Target, an ABM domain-containing protein from the Terrabacteria group (possibly a single domain of it): MSVVKINAIHVPEGKGPELEQASRPVPTRWTPGFEGFQLLRPVKGDDRYFVVTTWATEEDYRNWRDGKAGEHHGGDRRPVATGADLLEFETVEF

Starting binder, a 65-residue minibinder: MNMSKKERKRLKKRIFRLGVMLLMFGDDDPELIREFERFLANDNMSDEELIRFERRLEEALKKRQ

A model of the two together, with the target as the first chain:
């Protein structure tokens, strides 16, 4: 099972190529639990770009998100609320 | 501050890169993400606004390093 995090943003018409160029896959440095990165260009159904990262576990994601500066319990307060801009999934294994 | 057109272009490219890096971290800071969307939509930000926004992006990314 992996966890998937998607940030969805509106990109004005004409700015897509610049965003894509800025996101050009550079080999990411080794990060514990990081499994991949994708940038999804909208085609049909939704008009937002999706920035997708995949992580082995939620803890691996949170360690990276918060860094060591978030080692206090503060790292898990979110989220009651406002995660409308971040979509979170788990992969289903068969 | 008076940036040349070339310097302003370079700063904007850096902001694009930093904004994408923010999104790659998967951190959903709604305020900062909305500011990045506004940057994408507004070609007429002042030099001072661009410099300040770039610094905010750097600070946000540094905390996650």
């Amino acid at each position: 099972m992996s966890v998937v995090k998607i940030n969805a943003i509106h990109v004005p018409e004409g700015k897509g190529p610049e965003l894509e160029q800025a996101s050009r896959p550079v080999p990411t440095r080794w990060t514990p639990g990081f499994e991949g990165f994708q940038l999804l260009r909208p085609v049909k159904g939704d008009d937002r770009y999706f920035v997708v990262t995949t992580w082995a576990t939620e803890e691996d994601y949170r360690n990276w998100r918060d860094g060591k500066a978030g080692e206090h319990h503060g790292g898990d307060r979110r989220p009651v609320a406002t995660g409308a801009d971040l979509l979170e999934f788990e992969t289903v294994e068969f | 501050m008076n940036m040349s057109k070339k310097e302003r272009k370079r700063l904007k490219k850096r902001i694009f890169r930093l904004g994408v890096m923010l999104l790659m971290f998967g951190d959903d800071d709604p305020e900062l993400i909305r500011e990045f969307e506004r940057f994408l939509a507004n070609d007429n930000m002042s030099d001072e606004e661009l410099i300040r926004f770039e610094r905010r992006l750097e600070e946000a990314l540094k905390k996650r390093q």

The starting binder lays its first two helices across a largely hydrophobic site formed by the target's strand residues Ile9, Phe37 and Val51 and helix residues Leu19 and Ala22. The binder's loop between those helices reaches target Tyr61 and Trp64, and its third helix meets target Arg65. All structures and binding effects here are predicted by computation, not measured in a laboratory. Each candidate makes one or more swaps in the incumbent, the best binder so far, and is compared with it.

Q: What does p.Pro30Leu/p.Glu37Asn do in the binder's second helix?

A: It is predicted to weaken binding, so it is dropped. Binder Pro30 only grazes target Thr82, while Glu37 rests on target Ile9 and hydrogen-bonds to the backbone of His10. The candidate cannot be placed reliably. The shorter asparagine may fall short of that backbone, but the swaps' effects cannot be separated.

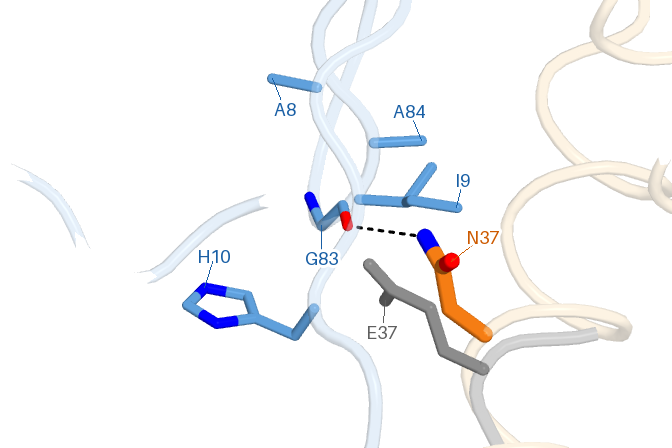
The p.Glu37Asn swap near target Ile9 and His10, with the old side chain gray, the new one orange and target residues blue. In every panel, a dashed line is a polar contact in that particular model; a bond that most other predictions lack is treated as absent in the text.

Q: How does the charge reversal p.Lys12Glu fare in the first helix?

A: Predicted affinity is about unchanged, and the incumbent stays. Neither residue keeps steady contact with the target, which probably explains why the charge matters so little. Elsewhere, binder Val20 loses touch with target Ala22.

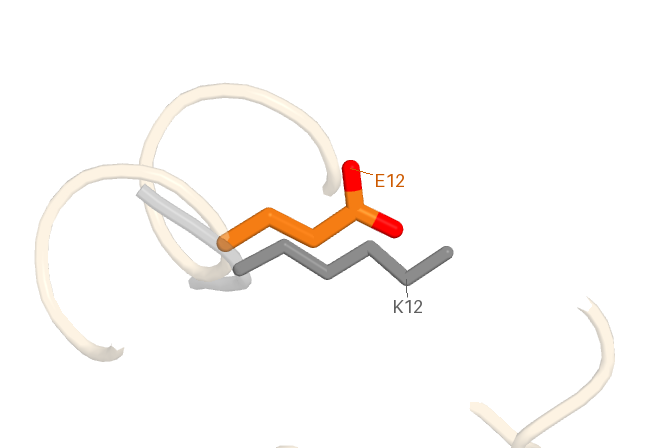
The p.Lys12Glu swap, with no target residue close enough to draw.

Q: What about p.Val20Leu, further along that helix?

A: It comes out roughly level in the prediction and is not kept. Binder Val20 nestles against target Leu19, Ala22 and Ser23, whereas leucine merely brushes Ser23 and Val51. Binder Phe36 also leaves target Leu19, and binder Arg64 leaves Arg65. The extra bulk seems tolerated without improving the fit.

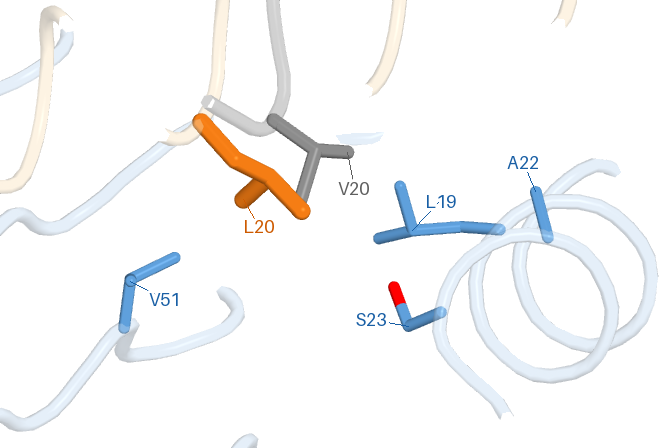
The p.Val20Leu swap among target Leu19, Ala22, Ser23 and Val51.

Q: What follows from p.Glu37Met in the second helix?

A: The candidate is less likely to bind, by the model, and is set aside. Its position on the target becomes uncertain. Methionine has the length to lie along target Ile9 but lacks the carboxylate that can accept a hydrogen bond from the His10 backbone, suggesting that glutamate's polar tip matters.

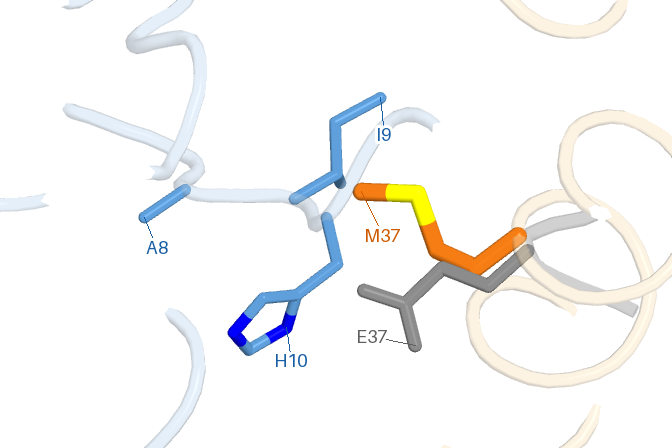
The p.Glu37Met variant overlaid on the incumbent's pose, beside target Ala8, Ile9 and His10.

Q: What does the isomer swap p.Leu23Ile do in the first helix?

A: Predicted affinity falls, so leucine stays. Binder Leu23 sits against target Asn7, Ile9 and Val51, with a backbone hydrogen bond to Asn7. With isoleucine, no dependable binding arrangement emerges. Isoleucine branches closer to the backbone, which may spoil a snug fit against the strands.

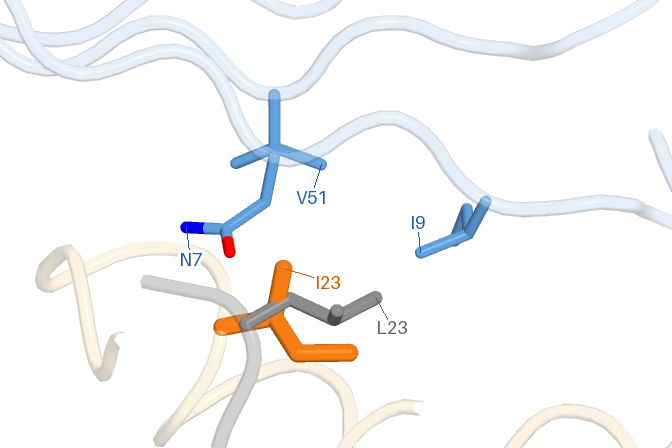
The p.Leu23Ile swap facing target Asn7, Ile9 and Val51.

Q: How does p.Val20His compare with the incumbent?

A: It comes out behind in the prediction and is dropped. Valine's contacts with target Leu19, Ala22 and Ser23 give way to an uncertain placement. Since leucine is tolerated here, histidine's polarity or rigid ring is a likelier obstacle than added size alone.

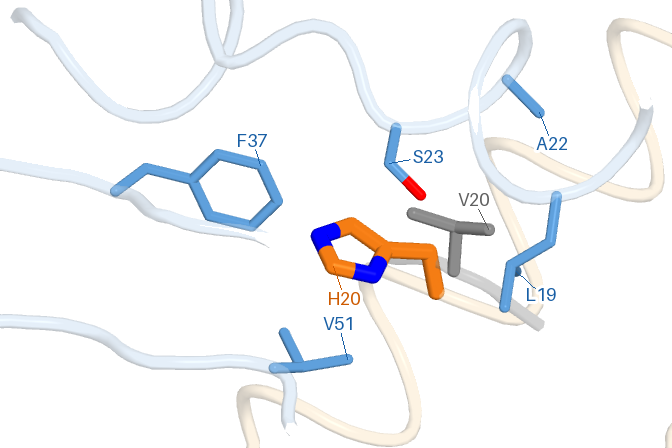
The p.Val20His swap near target Leu19, Ala22, Ser23 and Phe37.

Q: What does p.Phe25Val/p.Leu40Ile do, in the loop and second helix?

A: Predicted binding hardly changes, and neither swap is kept. Binder Val25 preserves phenylalanine's contact with target Trp64 and adds a backbone hydrogen bond to Tyr61. The binder shifts: residue 40 moves from target Pro12 to Lys15, and binder Ala41 takes over at Pro12. Binder Val20 and Phe36 both lose target Leu19, so gains and losses may cancel.

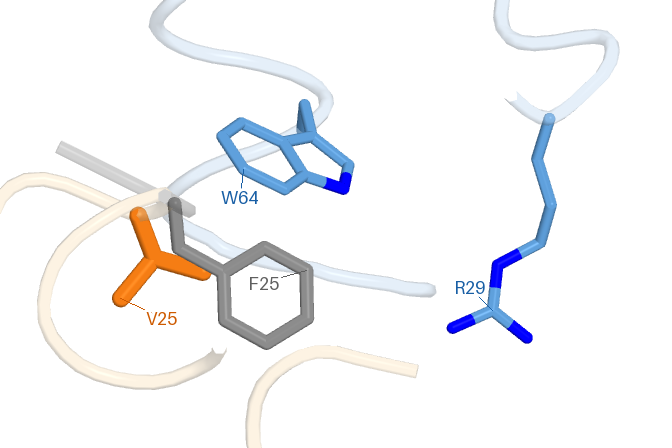
The p.Phe25Val swap beside target Arg29 and Trp64.

Q: And p.Phe25Leu by itself?

A: The prediction is essentially a tie, leaving the incumbent in place. Leucine leans on target Trp64 just as phenylalanine does, so this contact apparently needs no aromatic ring from the binder.

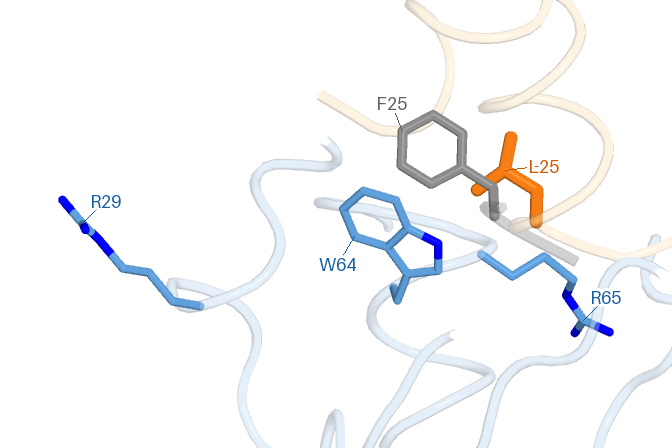
The p.Phe25Leu swap near target Arg29, Trp64 and Arg65.

Q: What comes of p.Met24Ala/p.Lys63Ala, in the first and third helices?

A: Predicted affinity holds about steady, and the pair is not adopted. Binder Ala24 retains methionine's contact with target Phe37, adding Val26 and a backbone hydrogen bond to Thr53. Binder residue 63 trades a glancing contact with target Asp66 for equally faint ones with Gly67 and Lys68, while binder Arg64 loses target Arg65. Neither long side chain looks essential at this stage.

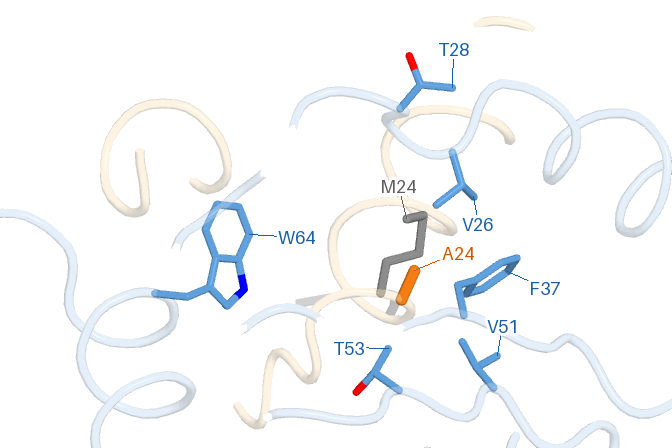
The p.Met24Ala swap near target Val26, Phe37 and Thr53.

Q: What does adding a hydroxyl through p.Phe16Tyr do in the first helix?

A: It is predicted to strengthen binding, and this candidate becomes the incumbent. Binder Phe16 lies against target Glu18, Leu19 and Ala22. Tyrosine keeps Glu18 and Leu19 and now hydrogen-bonds to Glu18. A ring with a polar tip plausibly suits this boundary between greasy and charged surface, although its Ala22 contact goes, as does that of binder Arg64 with target Arg65.

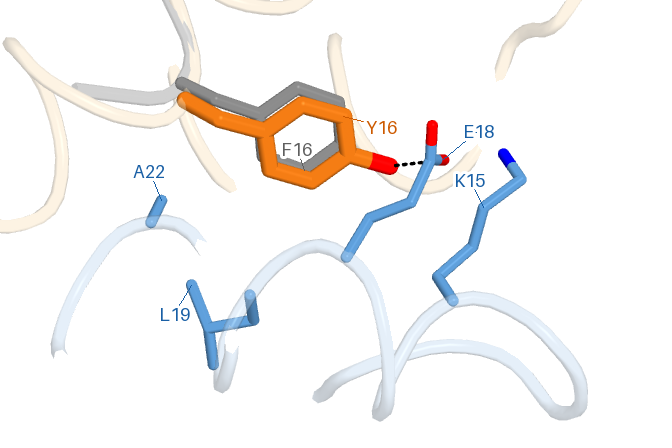
The p.Phe16Tyr swap beside target Lys15, Glu18, Leu19 and Ala22.

Q: How does p.Leu23Ile/p.Asp43Tyr fare?

A: Predicted affinity falls sharply, and both swaps are discarded. The binder has no reliable placement. Besides changing the leucine that fits against target Asn7, Ile9 and Val51, this candidate removes the charge behind the salt bridge from binder Asp43, in a loop, to target Lys15. That may compound the harm seen with isoleucine alone, though p.Asp43Tyr is never tested separately.

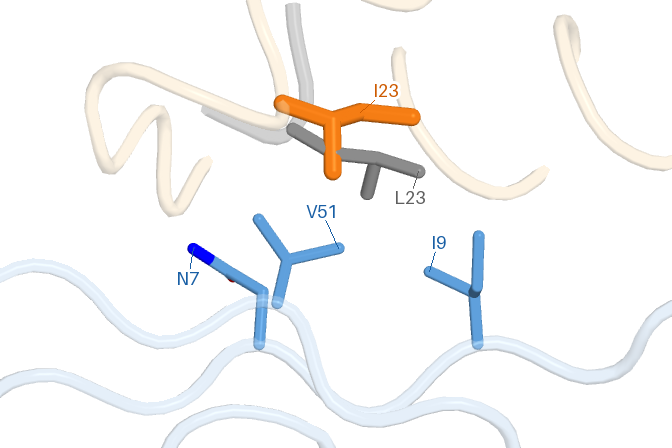
The p.Leu23Ile swap next to target Asn7, Ile9 and Val51.

Q: What happens with p.Leu40Asn in the second helix?

A: The candidate is predicted to bind much more weakly, so leucine remains. Binder Leu40 rests on target Pro12 and has a backbone hydrogen bond with Lys15, but with asparagine the binding arrangement is unresolved. A polar amide is probably a poor cover for this hydrophobic patch.

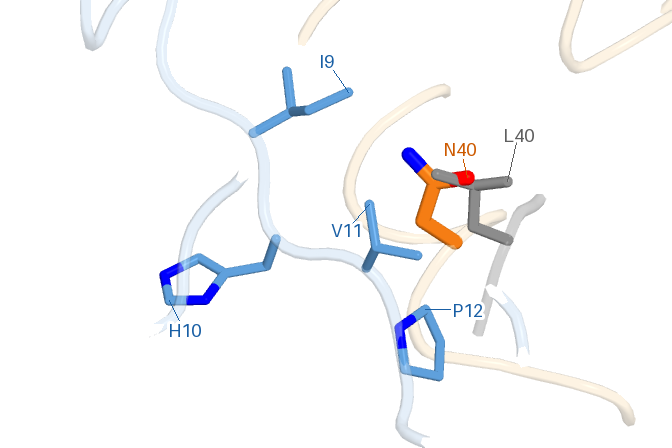
The p.Leu40Asn swap near target Ile9, Val11 and Pro12.

Q: What about p.Pro30Arg/p.Phe36His, both in that same helix?

A: The pair comes out far behind in the prediction and is dropped. In the incumbent, binder Pro30 touches target Ala81 and binder Phe36 covers target Leu19; the candidate finds no convincing position. A more polar ring over Leu19 could be responsible, as could a bulky charge replacing proline.

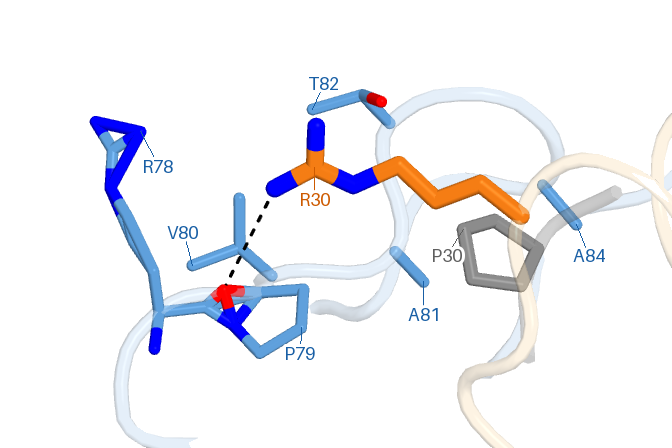
The p.Pro30Arg swap near target Arg78, Ala81 and Thr82.

Q: What does p.Phe25Gly/p.Asp27Gly do to the loop after the first helix?

A: Predicted affinity rises, and both glycines carry forward. Binder residue 25 gives up target Trp64 for a backbone hydrogen bond to Tyr61. Binder Asp27 has no steady partner, while Gly27 skims target Tyr61, Thr82 and Leu86, and binder Val20 gains target Phe37. Valine at 25 makes a Tyr61 bond too, without a net gain, so a more pliable loop may be the better explanation. Neither glycine can be credited alone.

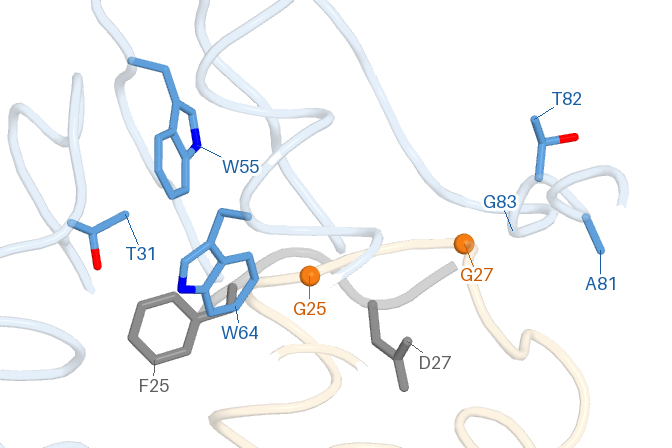
The p.Phe25Gly/p.Asp27Gly swaps near target Trp55, Trp64 and Thr82.

Q: How does p.Leu40Met/p.Arg64His fare, in the second and third helices?

A: It is predicted to bind more tightly and takes over as the incumbent. Binder Met40 extends leucine's contact with target Pro12 to Ile9 and Val11, as a flexible hydrophobic chain might. Binder His64 keeps arginine's contacts with target Trp64 and Arg65 but loses Gly67, and its hydrogen bond moves from the backbone of Arg65 to that of Trp64. Either swap could supply the gain.

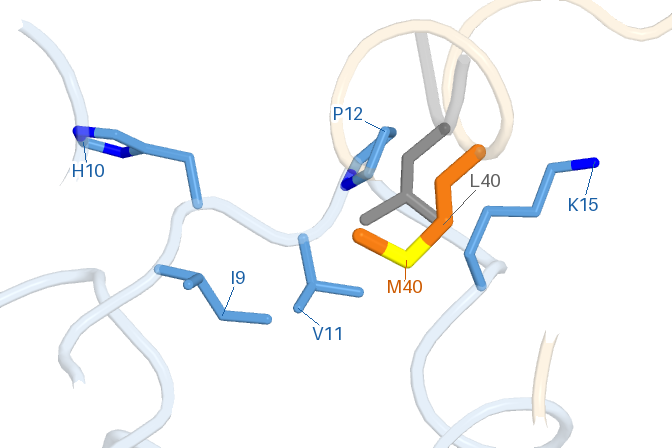
The p.Leu40Met swap beside target Ile9, Val11, Pro12 and Lys15.

Q: What does p.Glu37Lys/p.Ala41Gly do in the second helix?

A: The candidate is far less likely to bind, by the model, and is not kept. Its placement is unreliable. Binder Glu37 lies on target Ile9 and accepts a hydrogen bond from the His10 backbone, which lysine's tip cannot do, in keeping with the methionine result. Binder Ala41 only brushes target Pro12, but glycine could also loosen the helix.

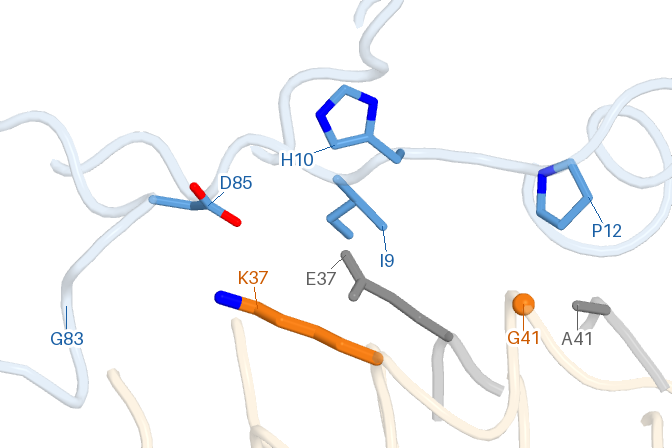
The p.Glu37Lys/p.Ala41Gly swaps near target Ile9, His10 and Pro12.

Q: What does p.Gly26Ala do in the loop?

A: It comes out ahead in the prediction and is kept. Binder Gly26 scarcely reaches target Trp64, whereas alanine's methyl group settles against it and may also steady the glycine-rich loop. Binder Gly27 gains a backbone-to-backbone hydrogen bond with target Arg65. Binder His64 stops leaning on Arg65 but now touches target Gly67 and hydrogen-bonds to its backbone.

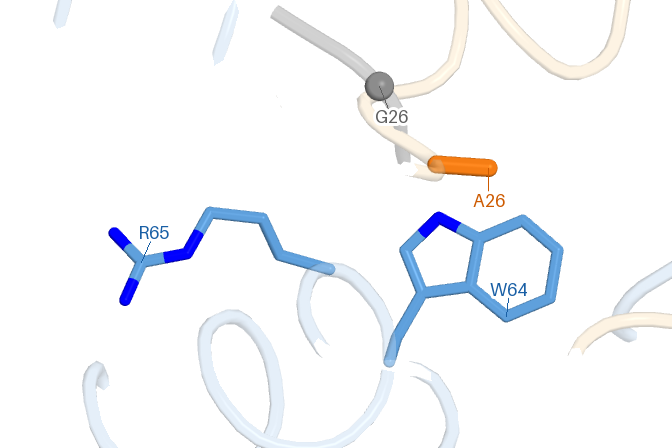
The p.Gly26Ala swap beside target Trp64 and Arg65.

The best design overall carries p.Phe16Tyr/p.Phe25Gly/p.Gly26Ala/p.Asp27Gly/p.Leu40Met/p.Arg64His. It comes out far ahead of the starting binder in the prediction, with a confidently modelled interface.

Final binder: MNMSKKERKRLKKRIYRLGVMLLMGAGDDPELIREFERFMANDNMSDEELIRFERRLEEALKKHQ

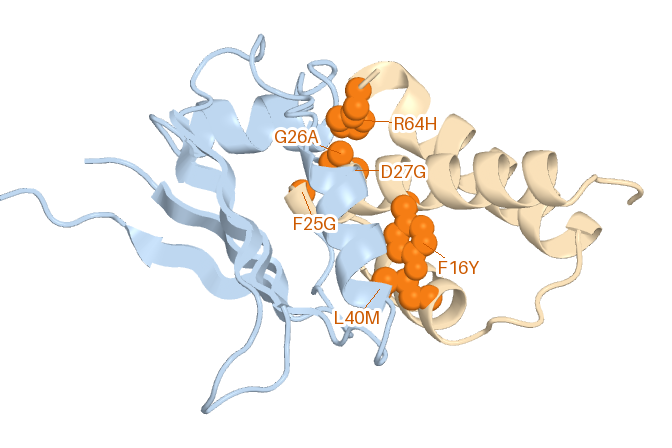
The whole final complex, with the target pale blue, the binder pale orange and side chains that differ from the start as orange spheres.

For this target, the predictions favor a hydrophobic center: binder Leu23 against target Ile9 and Val51, a compact nonpolar residue at 20 by target Ala22 and Ser23, and a greasy chain such as methionine at 40 over target Ile9, Val11 and Pro12. Binder Phe36 covers target Ile9 and Leu19, and binder Met24 ends up broadly engaged around target Phe37, though alanine is tolerated there earlier.

At the edges, they favor binder Tyr16 by target Glu18, Glu37 by target Ile9 and His10, and Asp43 opposite target Lys15, although the hydrogen bonds of Tyr16 and Glu37 do not show in the final model. Near target Trp64, Arg65 and Gly67, they favor a small Gly-Ala-Gly loop at binder positions 25 to 27, with His64 bonding to the target's backbone.

The predictions argue against isoleucine at binder position 23, histidine at 20, asparagine at 40 and replacing Glu37. Swapping out Pro30, Phe36, Ala41 or Asp43 also calls for caution, though that evidence comes only from paired swaps.